Engineer: What surface of the target does the binder cover?

Analyst: A largely hydrophobic patch of helices and neighbouring loops, plus a proline-rich stretch near the C-terminus. The target is an NYN domain-containing protein from an unclassified Methylobacterium.

Engineer: The target sequence is: MSSTSPFGIHGDEKVAIFIDGAGVYSAAAALGFAVDFGALLAQFEGLCRFTSARYYISVSQDTEYNSLQPLIDWTSFNGYCVTRKTPKEYIGADGKKRLKGNVAVEMTIDMIRAAERCDHLVLFSGDGDFTAAVQEAQRRGARVTAVSTIASSPAIASDELRRAVDRFVDLNSLKGVLALPPKPSRQILTRAVA

The starting design, an 89-residue helical minibinder, is: MSEEERQIRMEFDDMFQYMFMDFMLMLLEFDKYKENTDGDYDELYDLFEEAADLLFDFLEAMKKGDAKKAEDTYDDFQEKYEKFKKLIQ

Modelled complex:
Amino acid sequence: MSSTSPFGIHGDEKVAIFIDGAGVYSAAAALGFAVDFGALLAQFEGLCRFTSARYYISVSQDTEYNSLQPLIDWTSFNGYCVTRKTPKEYIGADGKKRLKGNVAVEMTIDMIRAAERCDHLVLFSGDGDFTAAVQEAQRRGARVTAVSTIASSPAIASDELRRAVDRFVDLNSLKGVLALPPKPSRQILTRAVA
Amino acid sequence: MSEEERQIRMEFDDMFQYMFMDFMLMLLEFDKYKENTDGDYDELYDLFEEAADLLFDFLEAMKKGDAKKAEDTYDDFQEKYEKFKKLIQ
């Protein structure tokens, strides 16, 4: 069975999707567009045995205030399973307070578990910290596609990750299918029937 | 729900996704700004908290079908986002 998707997915494959939220927003902003996360899931419907889409976000402690609950609610209602992490403070070598809170550990664990059940993992990230997760998933028999960009200045996707994955897809090439429409205008009410 | 109402709902979903992107970019840029500067961040924290409240308001307006409130909230959010961006230049 031949692939008909930009992600290299074959129609019989069980597919799981892992989204580094901060990474995707940074990459899309650098390329000048906004990702439609509804359209993103639509790319997999009917093309494969889609099993899960997981969205990962590291957020400050004001998310205990439910400041991100609307984002979590919308994302969940649109088919994503959301995992969030509170960043930890540490003191850098220069004495300045810094935040440590990337989601690489959580995503790695989930990817390795998914590799036992899925044929193909699609990773929306360019972070080289995922290289070990990719390699372990491959040892367990899964193929890995990474989606990020080298078309921005500076390039976002690491060379190490790109060399490790089975396929790299540049987010810039996906604008036609993933970009949100132009920002809505205030004239939405004037288009309503009533 | 009529087809026109469904289409309007889809357009408001797009508005929310833009707000979501802008808010996430605010989070990332604020963290970077704090690492590269010293100072009192009270005004930035206030803008961030106001933007977060507007996300709640927008989603609640959508749930109630209050399109005018949703559009007004979207406009208010864009003003907070633009002000935030000017302060971190």

What do the comparisons rest on?

Analyst: Structures and outcomes alike are computed, not measured, with each outcome reflecting how a prediction rates that variant's interface. Every trial changes the baseline, meaning the best design so far.

Engineer: What does Y74F, in the binder's third helix, do?

Analyst: It scores level with the starting design, which remains the baseline. The tyrosine only grazes target K183 and P184. Without the hydroxyl, the ring rests against K183, to no apparent advantage.

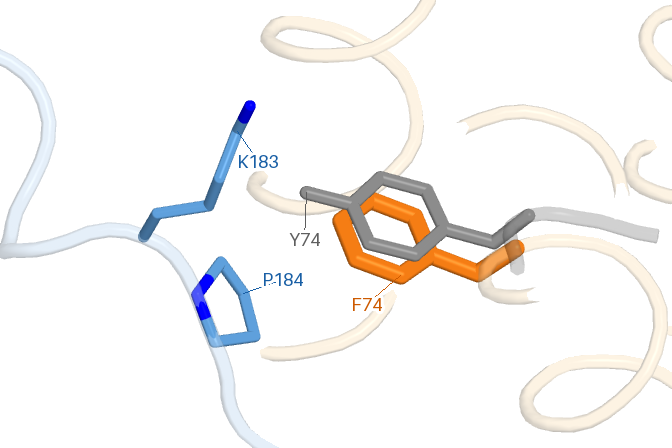
Y74F beside target K183 and P184, with the old side chain gray, the new one orange and target residues blue. Here and below, any dashes link polar atoms that lie close in one sampled model; the text goes by what most predictions agree on, which may be fewer bonds.

Engineer: And F16M, in the first helix?

Analyst: That scores far above the baseline and replaces it. Phenylalanine touches target L71 and W74, while methionine keeps only W74. Nearby, binder F20 trades target Y25 for P70, and binder M21 gains target A29 and F33. The flexible side chain may let the helix settle better.

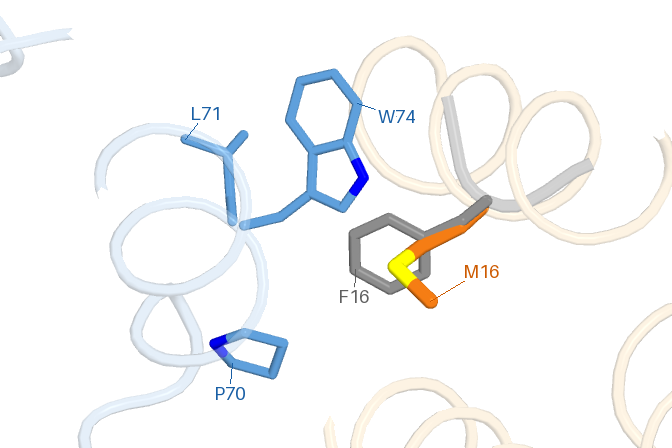
F16M with target P70, L71 and W74.

Engineer: How about D14N, in the same helix?

Analyst: The prediction is essentially unchanged, so D14 stays. Asparagine removes a negative charge close to target D36 and still lies against target L180 and P181. That repulsion seems to cost little.

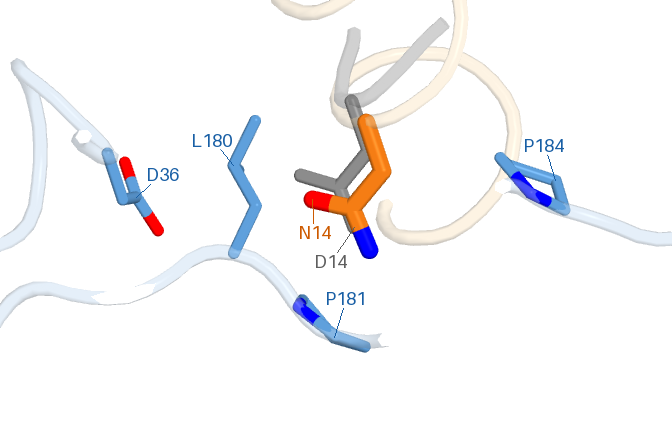
D14N with target D36, L180, P181 and P184.

Engineer: What happens with L25S, further along?

Analyst: It is predicted to diminish binding greatly and is dropped. Leucine covers target A29, whereas serine hydrogen-bonds to target Y25. The binder shifts, losing some contacts with target L180, P181 and P182, so the leucine probably helps hold it in position.

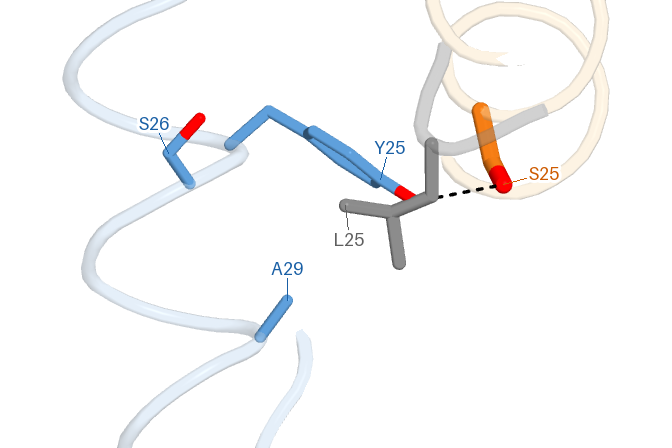
L25S with target Y25, S26 and A29.

Engineer: And Y18D/L27R/F48T, across the first two helices?

Analyst: The set comes out behind in the prediction and is not kept. Binder Y18 lies against target A34 and L180 through K183, with a hydrogen bond to the P181 backbone. Aspartate exchanges all that for a salt bridge to K183. Binder R27 touches target L68 as leucine does, and T48 loses a marginal contact with target S67. Losing the tyrosine is a plausible cause, though this trial cannot isolate it.

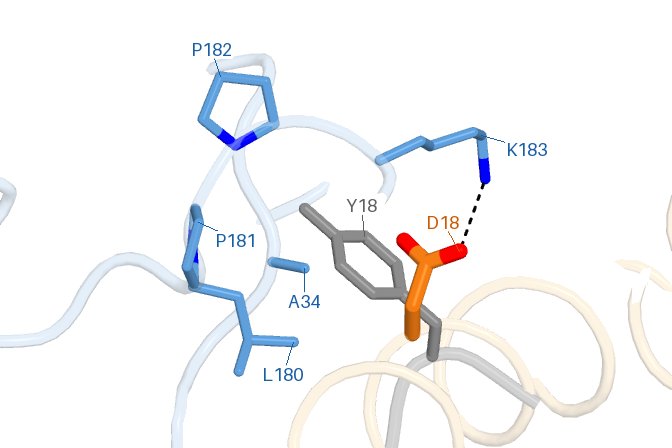
Y18D with target A34 and L180 through K183.

Engineer: What about M21Q, in the first helix?

Analyst: It scores below the baseline, so methionine stays. M21 nestles among target Y25, A29, F33 and A34, while glutamine retains only Y25 and A34. An amide of similar length probably suits this nonpolar patch less well.

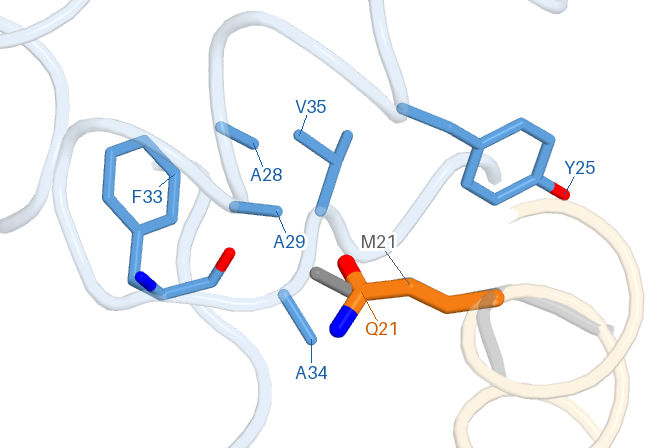
M21Q with target Y25, A29, F33 and A34.

Engineer: How does Q78Y, in the third helix, fare?

Analyst: It ties with the baseline and is set aside. Glutamine's hydrogen bond to target K183 gives way to a ring leaning on that lysine, apparently an even trade.

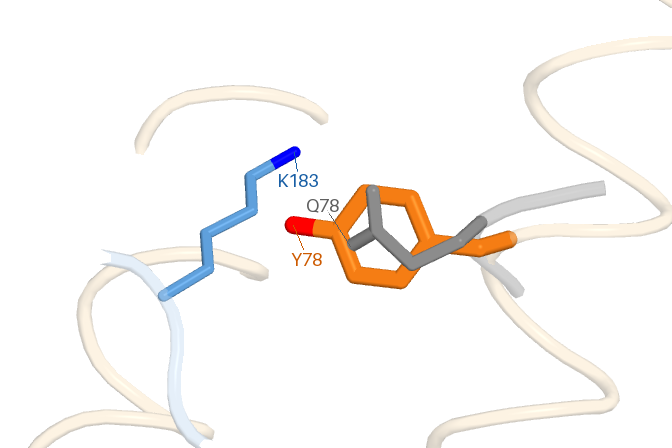
Q78Y beside target K183.

Engineer: And M16F/E71D/Q78E, in the first and third helices?

Analyst: Together they fall far behind in the prediction, and none is kept. The restored F16 touches target P70 and L71 as well as W74, while binder F20 loses P70. Binder D71 adds target R186 to its L189 contact, and E78 loses the hydrogen bond to target K183. The result fits the earlier preference for methionine at 16, but the other changes may contribute.

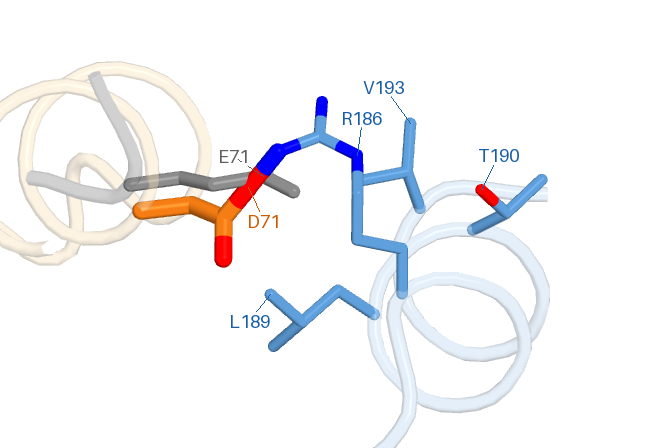
E71D with target R186, L189, T190 and V193.

Engineer: What comes of D14N/Y18K/D31E, all in the first helix?

Analyst: This combination is predicted to diminish binding, so the baseline stands. Binder K18 keeps target A34 but loses the proline-rich stretch and its backbone hydrogen bond. Binder N14 preserves the packing at its position, and E31 swaps a hydrogen bond to target S60 for contact with L99. Since D14N alone is neutral, suspicion falls on the other two.

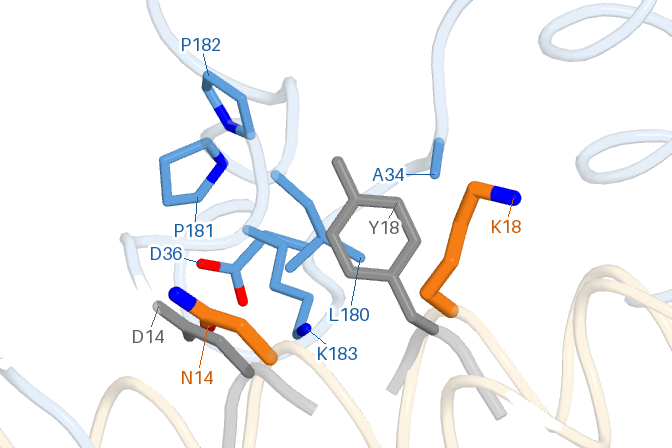
Y18K and D14N with target A34, D36 and L180 through K183.

Engineer: What does M24D do in that helix?

Analyst: It scores far below the baseline and is discarded. Methionine sits among target A22, Y25, I57 and L68. With aspartate, the binder cannot be placed reliably, so there are no new contacts to interpret. Burying a charge in that hydrophobic pocket is the likely problem.

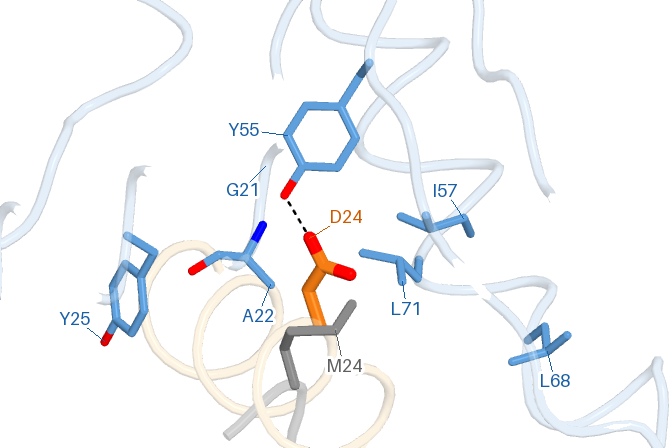
M24D with target A22, Y25, I57 and L68.

Engineer: And Y18R on its own?

Analyst: Arginine comes out behind in the prediction, and tyrosine stays. The hydrogen bond to the target's P181 backbone survives, but the packing against A34 and L180 through K183 disappears. This single change suggests that the ring's fit matters beyond the hydrogen bond. Aromatic rings often sit well against prolines.

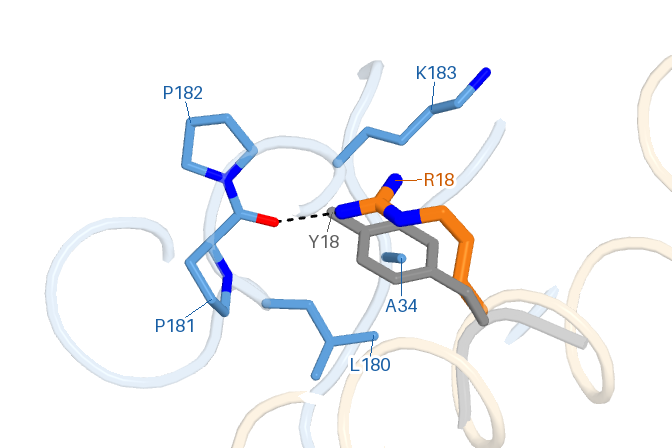
Y18R with target A34 and L180 through K183.

Engineer: How about E11Y, earlier in the first helix?

Analyst: It scores about the same and is not adopted. Glutamate just brushes target A192, whereas tyrosine reaches target P184 and L189. Binder M15 loses its own contact with L189, which may offset the gain.

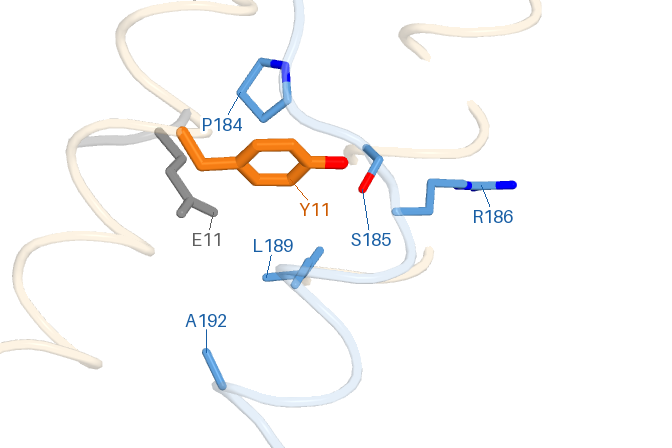
E11Y with target P184, L189 and A192.

Engineer: What about L59Y, in the second helix?

Analyst: It is predicted to boost binding and joins F16M in the baseline. Leucine has no consistent contact with the target here, but tyrosine reaches target P70 and D73. The longer aromatic side chain seems to extend the covered surface.

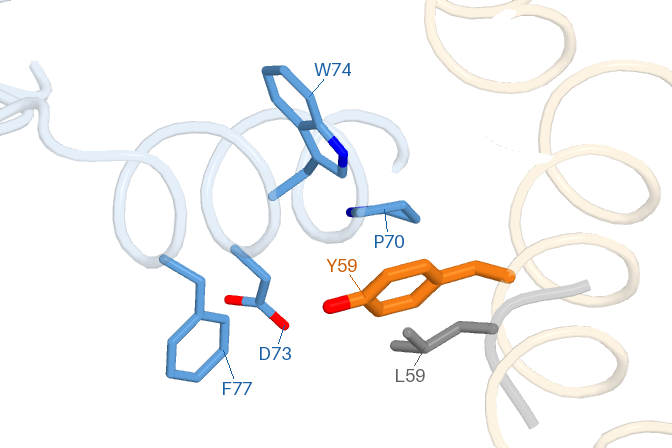
L59Y with target P70, D73, W74 and F77.

Engineer: And E4D/E11D/D14N, in the first helix?

Analyst: The prediction hardly moves, and the baseline holds. Binder position 4 loses a faint contact with target R191, position 11 moves from target I188 to L189, and N14 stays against target L180 and P181. These conservative changes appear to be tolerated.

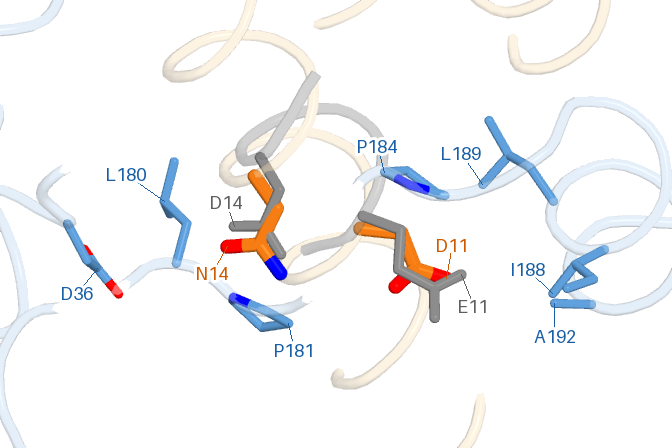
D14N and E11D with target D36, L180, P181, I188 and L189.

Engineer: How does D14N alone fare on this baseline?

Analyst: Again it scores level and is left out. The like-charge pairing with target D36 goes, the L180 and P181 contacts remain, and binder Y18 regains its packing against P181, all without a clear benefit.

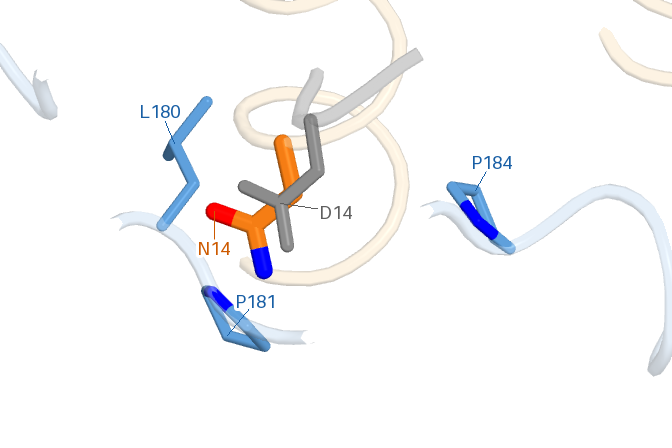
D14N with target L180, P181 and P184.

Engineer: What about D14N/F20G/M24V, also in the first helix?

Analyst: That comes out ahead in the prediction, and all three changes are carried forward. Binder F20 touches target P70, L71 and W74, while glycine only skims L71. Binder V24 keeps target A22, Y25 and I57 but gives up L68, and N14 keeps target L180 and P181. Meanwhile binder M16 gains target P70 and L71, and binder L25 gains target Y25. Smaller side chains may let their neighbours move closer, despite glycine's usual cost in a helix, but no single change can take the credit.

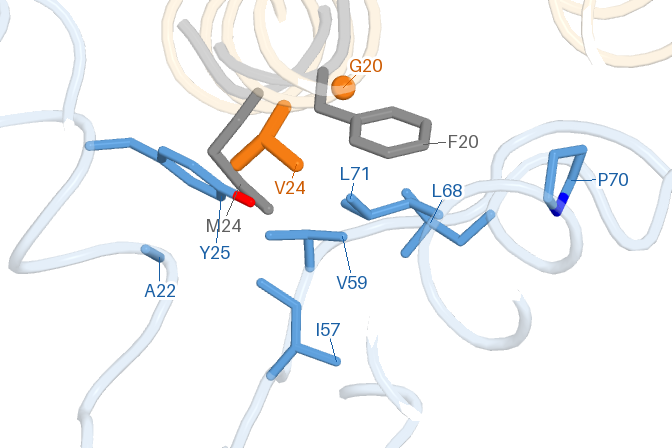
M24V and F20G with target A22, Y25, I57, L68, P70 and L71.

Engineer: And E49L, in the second helix?

Analyst: It scores on a par with the baseline, so glutamate stays. E49 lightly touches target T63, while leucine rests on target Y65. Binder D31, K34 and Y45 lose their contacts with target D62, a mixture of repulsive and favorable ones, so the effects may cancel.

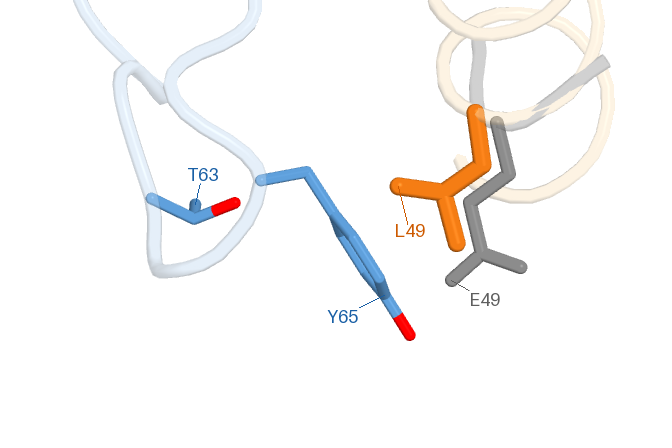
E49L with target T63 and Y65.

Engineer: Which design is best overall?

Analyst: The one carrying D14N/F16M/F20G/M24V/L59Y, which scores far above the start and has a confidently predicted interface. Its sequence is: MSEEERQIRMEFDNMMQYMGMDFVLMLLEFDKYKENTDGDYDELYDLFEEAADLLFDFYEAMKKGDAKKAEDTYDDFQEKYEKFKKLIQ

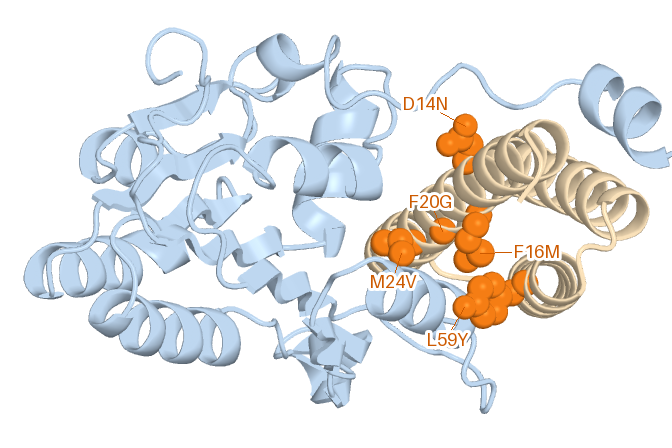
The final complex, with the target pale blue, the binder pale orange and side chains that differ from the start as orange spheres.

Engineer: So what does this target want from a binder?

Analyst: The predictions favor a first helix with a well-fitted, mostly nonpolar face. That means methionine at 16 against target P70, L71 and W74, methionine at 21 and leucine at 25 over target Y25 and A29, and a hydrophobic residue at 24 beside target A22 and I57. More bulk is not always preferred: valine at 24 and glycine at 20 are favored together with N14, though neither is assessed alone.

They also favor tyrosine at binder position 18, along the proline-rich stretch, and at 59, beside target P70 and D73. Binder Q17 hydrogen-bonds to target D36 and binder D22 pairs with target K183, but no trial changes either. Changes at binder positions 11, 14, 49, 74 and 78 make little difference singly. The things to avoid are a charged residue at 18 or 24, a polar one at 21 or 25, and phenylalanine at 16, at least while F20 is present.